Reading a helical minibinder against a YdhG-like domain, one swap at a time

The feature to look at first on this target is a tryptophan in a loop. It offers a broad aromatic face, and a binder that leaves it uncovered gives up one of the best greasy surfaces on offer. Around it sit a second tryptophan, a cluster of histidines, an arginine on a neighboring strand and a lysine at the edge, so the site is greasy in the middle and polar or positively charged around it. The target is a YdhG-like domain-containing protein from Actinomycetes, and the binder is a 65-residue helical miniprotein.

Target sequence: MNTSSHQIGVWLDQLPADRRAEVEALAGQVRAAVPGLDEAIKWNRLTFTAGGDWHHWVCAVAATKHGASLSLHKGALLDDPERLLTGDGQYLRTVPGARAGEHAAALADLLRQAVDRQRDMLPG
Starting binder sequence: MTFKEQYEEMLKKMGENPEEIFKILEKNAKEIMKTEEGRKIFYAYSDAYIPHELYKQSEKEGVLQ

Folding the sequences together gives this model.
């Protein structure tokens, strides 16, 4: 079903041109790191998942007043040796788009880990 | 419906302490998720909790719209 593609286009068209470019660049990094993810607009974000599992979505790109930002749903579970991740939520972590661009290989590794650990939970 | 409105409706459903409720569910997730009814309950709360965290992040970061 291609309703997601239409939703994504409409959402992107609502962004200022500079934020749209930054969102598209960051989304490009996600697609390059893990081809074939499902995409949809959820929570005012371009959101990605594997295998249609929207309970355990992988990551999401937001447009902020400072630029694009990437949220990783299970970010707390990932090995982050270059310390790209920010935030203190139970699972959720964030990478600013500017840092993502400067650290493309490290981000790709985090994204591959996130897909591998998509359904993992914190130890009880 | 805007994300803010979705978030406010979710808060009405989750009550005062969504973080504490989700911690309890997570601690017991293996046991809860053994049954279909348990999975249904877990995902109802988990699906509400994640947008709660994303909304708070949106306010902190100044997410547009």
């Amino acid at each position: 079903m291609n309703t997601s593609s239409h939703q994504i286009g409409v959402w992107l068209d609502q962004l200022p041109a500079d934020r749209r470019a930054e969102v598209e660049a960051l989304a490009g990094q996600v697609r390059a790191a893990v081809p074939g993810l499902d995409e949809a607009i959820k929570w005012n974000r371009l959101t990605f998942t594997a295998g249609g599992d929207w309970h355990h979505w992988v990551c999401a790109v937001a447009a902020t007043k400072h630029g694009a930002s990437l949220s990783l749903h299970k970010g707390a579970l990932l090995d982050d040796p270059e310390r790209l991740l920010t935030g203190d939520g139970q699972y959720l972590r964030t990478v600013p788009g500017a840092r993502a661009g400067e650290h493309a290989a490290a981000l790709a590794d985090l994204l591959r880990q996130a897909v591998d650990r998509q359904r993992d939970m914190l130890p009880g | 419906m805007t994300f803010k409105e979705q978030y406010e409706e979710m808060l009405k459903k989750m009550g005062e302490n969504p973080e504490e409720i989700f911690k309890i569910l997570e601690k017991n997730a293996k046991e809860i998720m053994k049954t279909e009814e348990g999975r249904k309950i877990f995902y109802a709360y988990s699906d509400a909790y994640i947008p709660h965290e994303l909304y708070k992040q949106s306010e902190k970061e100044g997410v547009l719209q």

That tryptophan is the target's W43. In the starting model, the binder reaches it with F3 from helix 1 and with P51 and L54 from helix 3. L54 also packs on the target's R45, W57 and L92. Further along helix 3, binder Y43 and D47 meet the target's H55 and H56, and the binder's C-terminal tail, through L64, lies along the target's A63, T64 and K65.

Everything below is computed, structures and outcomes alike: these are predictions of binding taken from a model's own scoring of the interface, and nothing has been measured. Each variant is compared with the parent sequence, meaning the best design up to that point.

The first variant is I50M. Binder I50, on helix 3, packs on the target's W57 and H73. Predicted affinity of the binder for the target following I50M, with the parent sequence as reference, is maintained, so the parent stays as it is. M50 keeps both contacts and adds W43, while P51 loses its packing on W43 and Q57 loses hydrogen bonds to R45 and S71. One greasy side chain replaces another, so a small net effect is plausible.

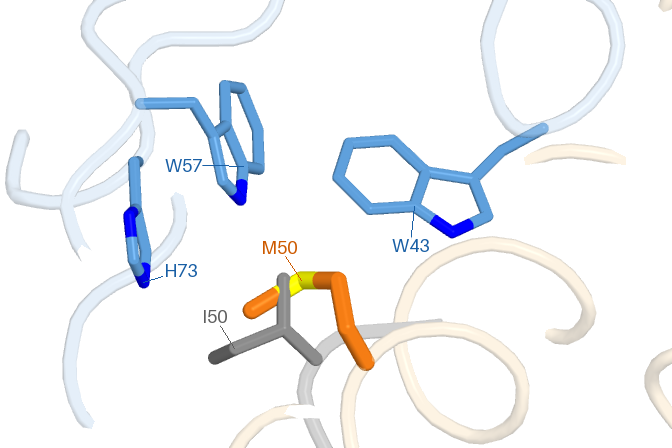
Close-up of I50M with the target's W43, W57 and H73; the old side chain is gray, the new one orange and the target's residues blue. Each close-up shows one of several predicted models, with close polar atoms joined by dashes; the text follows the consensus of the predictions, so the two can differ.

Next is G62E, in the binder's C-terminal loop. G62 has no side chain to offer and meets the target only through a backbone-to-backbone hydrogen bond with K65. Now, when it comes to G62E, predicted binding to the target gets better, and E62 is carried forward. The backbone bond survives, and E62 adds a salt bridge to the target's K65, packing on that same lysine and a hydrogen bond to H66. The likely reason is charge: an acid now faces a base.

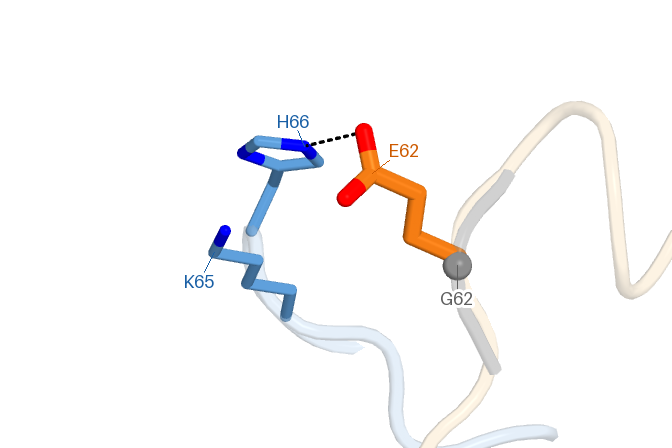
Close-up of G62E with the target's K65 and H66.

P51M comes back to the tryptophan. In the current parent, binder P51 on helix 3 only grazes the target's W43. Modeling suggests that, upon P51M, the binder gains a large amount of affinity for the target, and M51 joins the parent sequence. M51 packs properly on W43. Elsewhere, binder K23 and E26 pick up contacts with Q90, while F22 and F42 lose theirs with Q90, Y91 and M121. A plausible reason is that methionine's longer, flexible, greasy side chain covers more of the tryptophan than proline can.

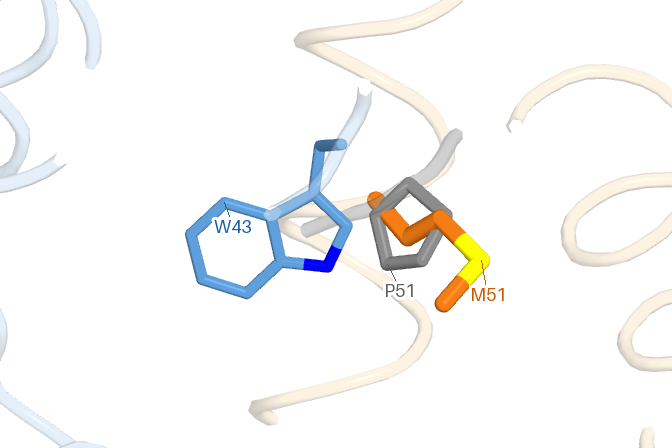
Close-up of P51M with the target's W43.

The E61L variant sits near the end of helix 3. Binder E61 packs on the target's T64 and hydrogen-bonds to S69. E61L is likely, relative to the parent sequence, neutral for binding the target in this model, and E61 is kept. L61 makes only glancing contacts with T64, K65, H66, S69 and T94. Leucine cannot replace the lost hydrogen bond, but binder Q57 regains its bonds to R45 and S71, which may offset the loss.

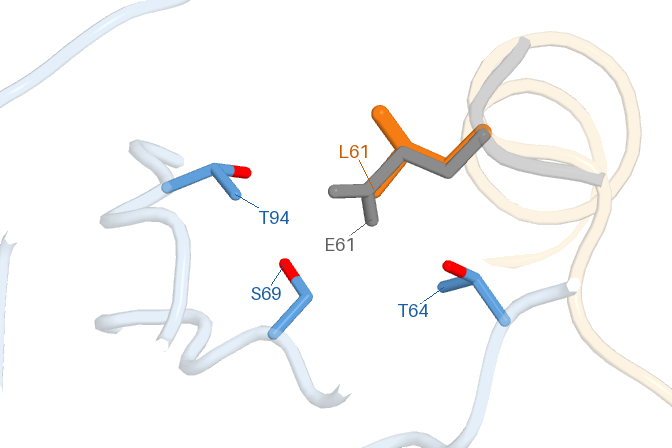
Close-up of E61L with the target's T64, S69 and T94.

S46Y/I50F changes two helix 3 positions together. Binder S46 has no lasting contact with the target, while I50 packs on the target's W57, H73 and L92. Predicted affinity of the binder for the target following S46Y/I50F, with the parent sequence as reference, increases, and both swaps are carried forward. Y46 packs on H55, H56, H73 and M121 and hydrogen-bonds to both H56 and H73; F50 packs on H73 and Y91. Tyrosine suits a histidine cluster because it is aromatic and can also hydrogen-bond, but this variant alone cannot say which swap matters more.

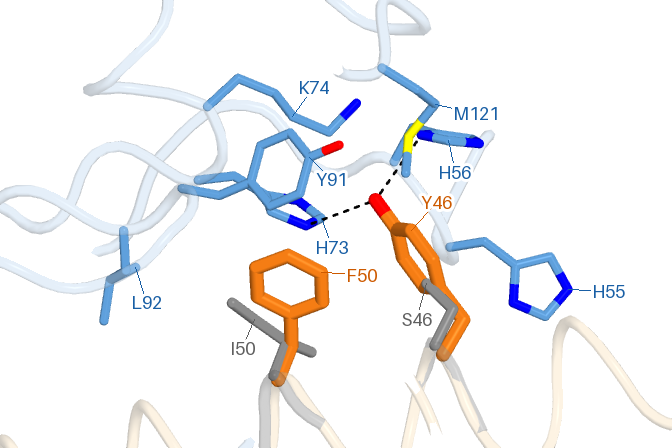
Close-up of S46Y/I50F with the target's H55, H56, H73, K74, Y91, L92 and M121.

E61Q/L64K is another pair, at the end of helix 3 and in the tail. Binder E61 packs on the target's T64 and bonds to S69; L64 packs on P16, R19, A63, T64 and K65, and its backbone bonds to N44 and A63. When it comes to E61Q/L64K, predicted binding to the target gets worse, so neither swap is kept. Q61 still packs on T64 but loses S69, and K64 has no lasting contact at all. Placing a positive lysine near the target's R19 and K65 is a likely problem, though the two swaps are not separated here.

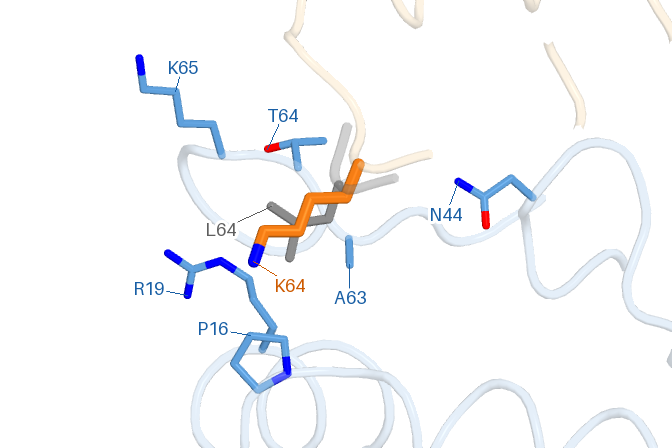
Close-up of L64K, from the E61Q/L64K variant, with the target's P16, R19, N44, A63, T64 and K65.

F3G tests helix 1. Binder F3 packs on the target's W43 and N44. Modeling suggests that, upon F3G, the binder loses affinity for the target, and F3 remains. G3 touches nothing, while binder F22 gains packing on Y91 and M121. The simplest inference is that glycine, with no side chain, leaves part of the tryptophan uncovered.

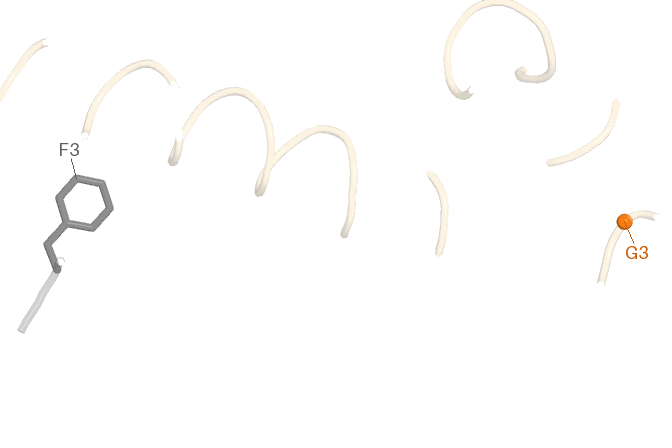
Close-up of F3G, with the old binder laid onto the new pose; no target residue is close enough to be drawn.

Q6F is one turn further along the same helix. Binder Q6 has only marginal contact with the target's W43. Q6F is likely, relative to the parent sequence, detrimental to binding the target, and Q6 stays. F6 finds no partner on the target, F3 loses its packing on W43 and N44, and Y46 loses H55. A bulky aromatic may be shifting its neighbors, but the contacts show the losses and not their cause.

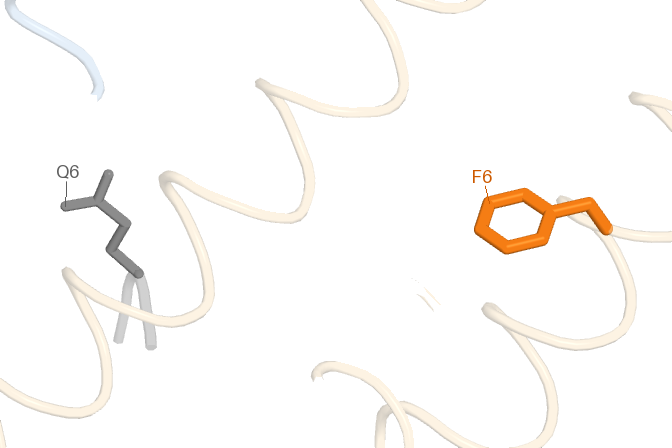
Close-up of Q6F, with the old binder laid onto the new pose; no target residue is close enough to be drawn.

F50N takes up position 50 on its own. Binder F50 packs on the target's H73 and Y91. Predicted affinity of the binder for the target following F50N, with the parent sequence as reference, is maintained, and the parent keeps F50. N50 packs on H73 and hydrogen-bonds to it, but Y91 is lost; elsewhere, E26 no longer packs on M121 and Y46 drops its bond to H56. A polar contact with the histidine may be standing in for the aromatic one.

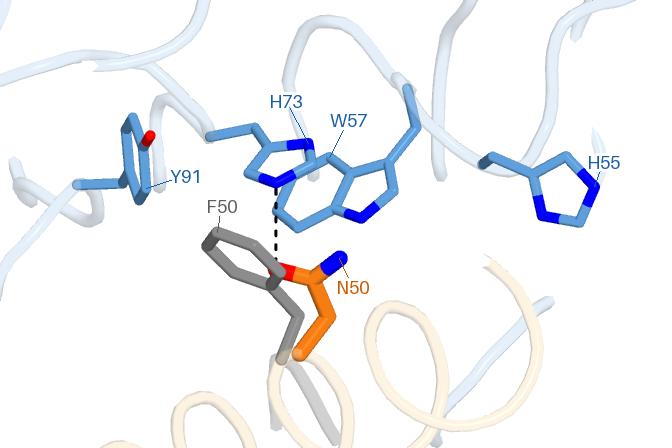
Close-up of F50N with the target's H55, W57, H73 and Y91.

S58P is a helix 3 swap. Binder S58 hydrogen-bonds to the target's R45. When it comes to S58P, predicted binding to the target gets much worse, and S58 is retained. P58 has no lasting contact, and losses show up at a distance too: F3 from N44, Y46 from H55, E61 from S69. Proline lacks the backbone hydrogen that a helix normally uses, so a disturbed helix 3 is a likely cause, on top of the missing bond to R45.

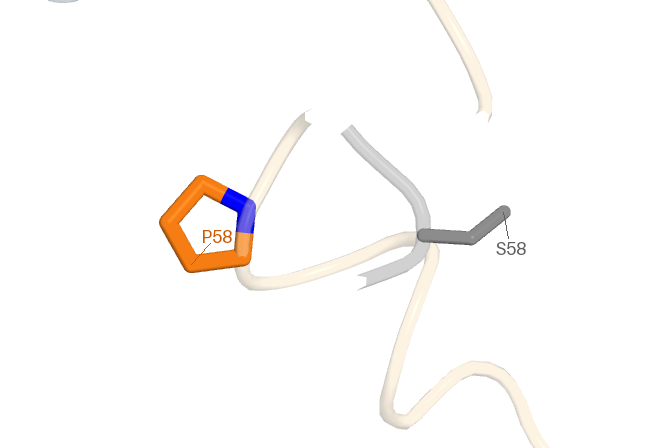
Close-up of S58P, with the old binder laid onto the new pose; no target residue is close enough to be drawn.

F22V/M51I joins a helix 2 swap to one on helix 3. Binder F22 lightly touches the target's Y91 and M121, and M51 packs on W43. Modeling suggests that, upon F22V/M51I, the binder loses a great deal of affinity for the target, and both original residues stay. V22 makes slight contact with Q90 and Y91, and I51 now only brushes W43. Isoleucine is shorter and more rigid than methionine, which could explain the weaker cover on the tryptophan, but the pair does not show how much each swap costs.

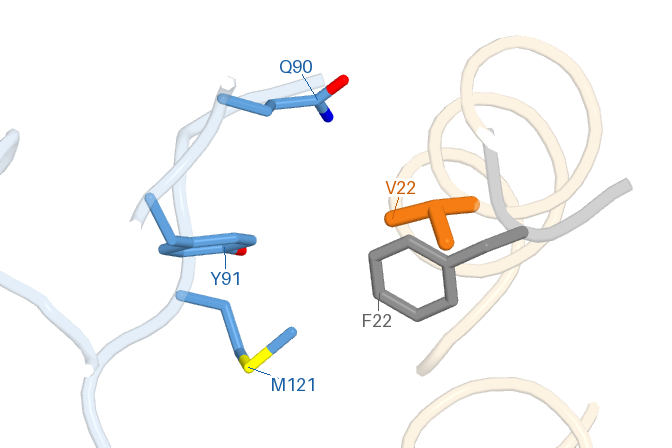
Close-up of F22V, from the F22V/M51I variant, with the target's Q90, Y91 and M121.

L54Y goes to the middle of the greasy patch. Binder L54 packs on the target's W43, R45, W57 and L92, and its backbone hydrogen-bonds to R45. L54Y is likely, relative to the parent sequence, detrimental to binding the target, so L54 is kept. Y54 packs on the same four residues plus S71, but the backbone bond to R45 is gone. Tyrosine's larger ring may fit less well here; the packing contacts alone would not have predicted the drop.

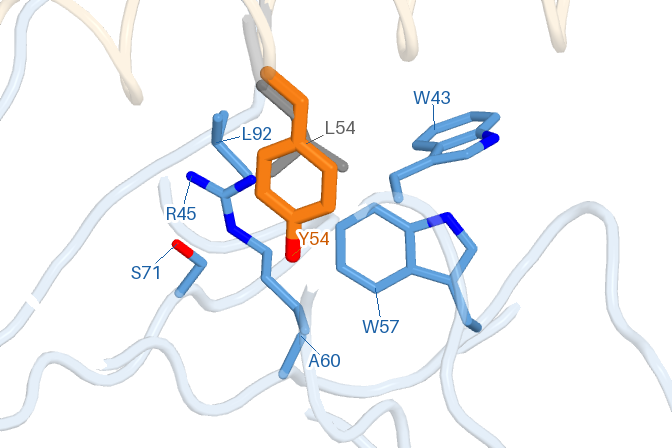
Close-up of L54Y with the target's W43, R45, W57, A60, S71 and L92.

Y46I isolates position 46. Binder Y46 packs on the target's H55, H56, H73 and M121 and hydrogen-bonds to H56 and H73. Predicted affinity of the binder for the target following Y46I, with the parent sequence as reference, decreases, and Y46 stays. I46 only skims H55, H56 and M121. Isoleucine has neither an aromatic ring nor a side-chain hydrogen-bonding group, so it likely wastes what the histidines offer.

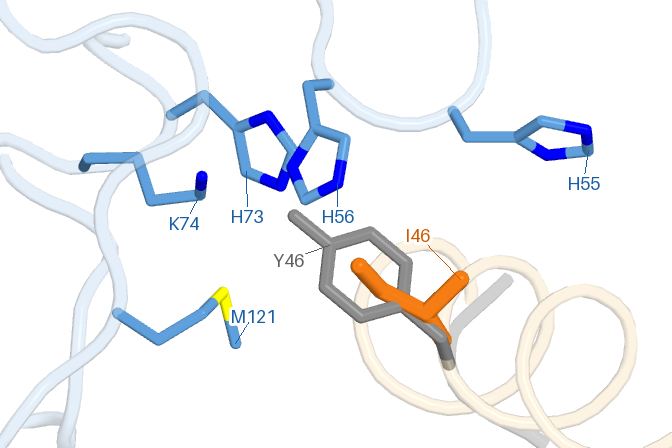
Close-up of Y46I with the target's H55, H56, H73, K74 and M121.

Y46E/F50M changes that position again, this time together with its neighbor. Binder Y46 has the histidine contacts just described, and F50 packs on the target's H73 and Y91. When it comes to Y46E/F50M, predicted binding to the target gets worse, and the parent is unchanged. E46 makes no lasting contact; M50 packs on W57, H73 and L92. Binder Y43 also loses its bond to H56, and M51 its packing on W43. Losing the tyrosine's ring is the likelier cost, though the pair leaves that open.

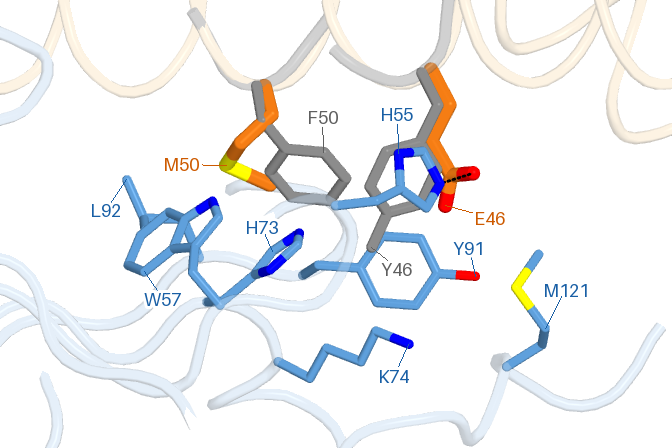
Close-up of Y46E/F50M with the target's H55, W57, H73, K74, Y91, L92 and M121.

E62Q looks at the tail again. Binder E62 has its salt bridge to the target's K65, packs on K65 and H66, hydrogen-bonds to H66 and shares a backbone bond with K65. Modeling suggests that, upon E62Q, the binder retains its affinity for the target, and E62 is left in place. Q62 gives up the salt bridge but keeps the packing on K65 and both hydrogen bonds. The polar contacts that remain may be enough without the charge.

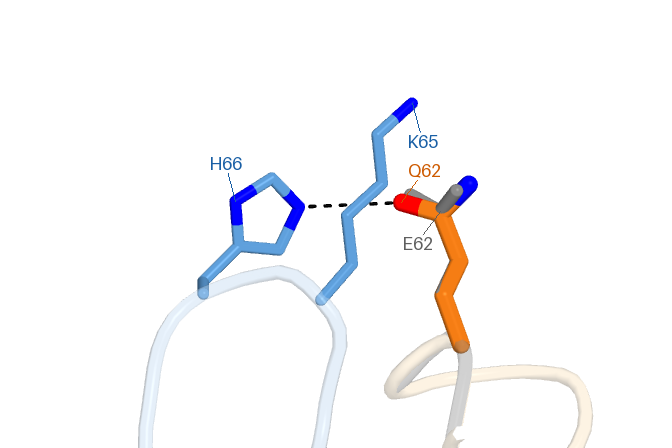
Close-up of E62Q with the target's K65 and H66.

Y43T returns to the histidines. Binder Y43, on helix 3, packs on the target's H55 and H56 and hydrogen-bonds to H56. Y43T is likely, relative to the parent sequence, neutral for binding the target, and Y43 stays in the parent. T43 packs on H55 alone, and Y46 loses its packing on H55, while D47 gains packing there. That new contact may make up for part of the loss.

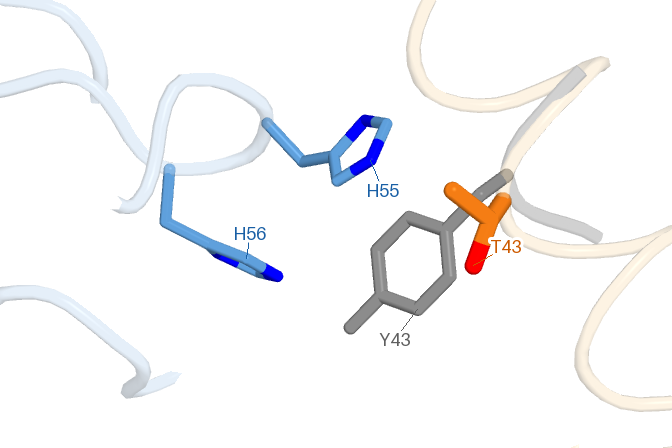
Close-up of Y43T with the target's H55 and H56.

E26F/D47L removes two acids, one on helix 2 and one on helix 3. Binder E26 hydrogen-bonds to the target's Q90 and Y91 and packs on Y91 and M121; D47 hydrogen-bonds to H55. Predicted affinity of the binder for the target following E26F/D47L, with the parent sequence as reference, decreases, and both acids are kept. F26 packs on Q90 and Y91, L47 touches nothing, and Y46 loses its contacts with H55 and H56. Greasy side chains cannot replace the lost hydrogen bonds, which is a likely factor, but the two swaps cannot be told apart.

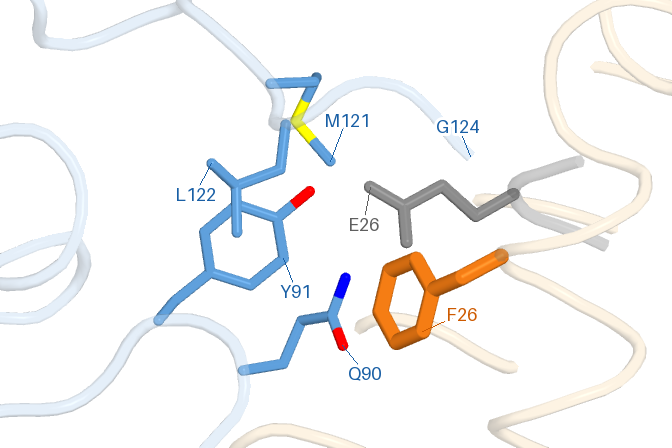
Close-up of E26F, from the E26F/D47L variant, with the target's Q90, Y91, M121, L122 and G124.

E62D keeps the charge in the tail but shortens the side chain. Binder E62 has the same contacts with the target's K65 and H66 as before. When it comes to E62D, predicted binding to the target stays where it was, and the parent keeps E62. D62 holds the backbone bond, the packing on K65 and the hydrogen bond to H66, but the salt bridge is no longer seen. As with glutamine, the surviving contacts seem to be enough.

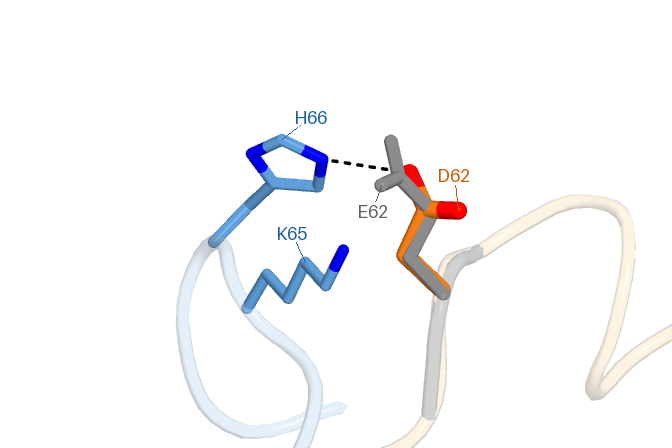
Close-up of E62D with the target's K65 and H66.

L54D/E61L pairs the center of the greasy patch with the end of helix 3. Binder L54 packs on the target's W43, R45, W57 and L92; E61 packs on T64 and bonds to S69. Modeling suggests that, upon L54D/E61L, the binder loses a great deal of affinity for the target, and neither swap is kept. D54 retains only its backbone bond to R45, and L61 makes just passing contacts. E61L alone looks neutral in an earlier parent, so L54D is the likelier culprit: a charged acid is a poor match for two tryptophans and a leucine.

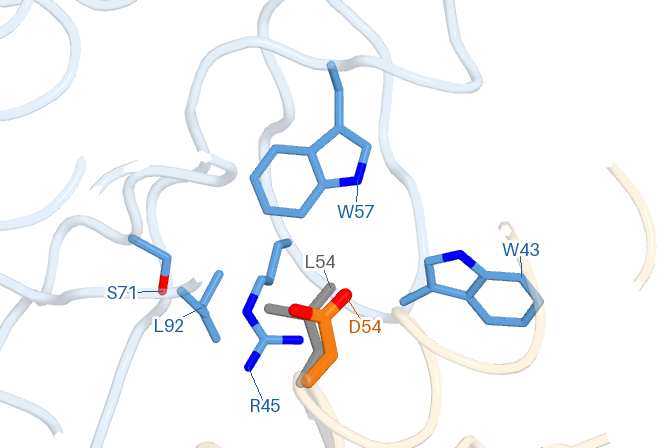
Close-up of L54D, from the L54D/E61L variant, with the target's W43, R45, W57, S71 and L92.

The best design overall is therefore the parent carrying G62E, P51M, S46Y and I50F, and its binding is predicted to be far better than that of the starting design.

Final binder sequence: MTFKEQYEEMLKKMGENPEEIFKILEKNAKEIMKTEEGRKIFYAYYDAYFMHELYKQSEKEEVLQ

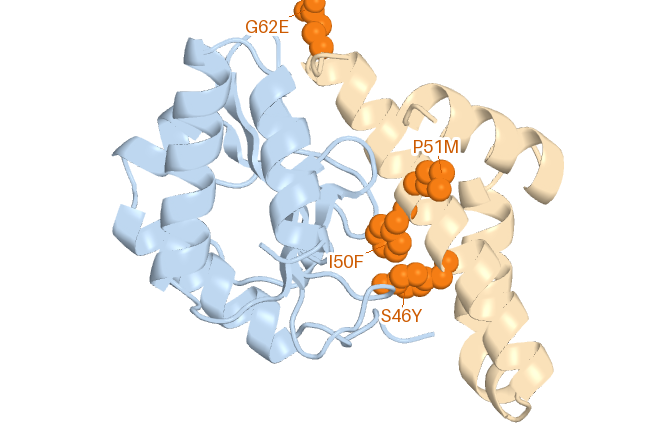
The whole final complex, with the target pale blue, the binder pale orange and the side chains that differ from the start shown as orange spheres.

So what does this target want from a binder? The predictions favor covering W43 with flexible or flat greasy side chains: methionine at binder position 51 and phenylalanine at position 3. At position 54 they favor leucine, which sits among W43, R45, W57 and L92. Tyrosine there is predicted to be worse, and aspartate much worse, although the aspartate came with a second swap.

Toward the histidines, position 46 is best served by tyrosine, which combines a ring with hydrogen bonding. Isoleucine alone costs predicted affinity, and glutamate does so in a pair. Position 50 is forgiving: methionine matches isoleucine in the starting design, and asparagine matches phenylalanine later, so the gain from S46Y/I50F probably owes more to the tyrosine, though S46Y is never tried alone. Position 43 also tolerates a swap from tyrosine to threonine.

At the K65 and H66 edge, position 62 wants a polar side chain that can hydrogen-bond. Glutamate improves on glycine, but glutamine and aspartate do as well, so a full salt bridge doesn't look essential. Position 61 accepts leucine in place of glutamate. Leucine at position 64 looks worth keeping, and lysine there is suspect, on the evidence of one paired variant. The acids at 26 and 47 also look worth keeping, with the same caveat.

What to avoid, on these predictions, is proline at position 58 in helix 3, charge in the greasy center, and extra bulk such as phenylalanine at position 6, where it finds nothing on the target to hold.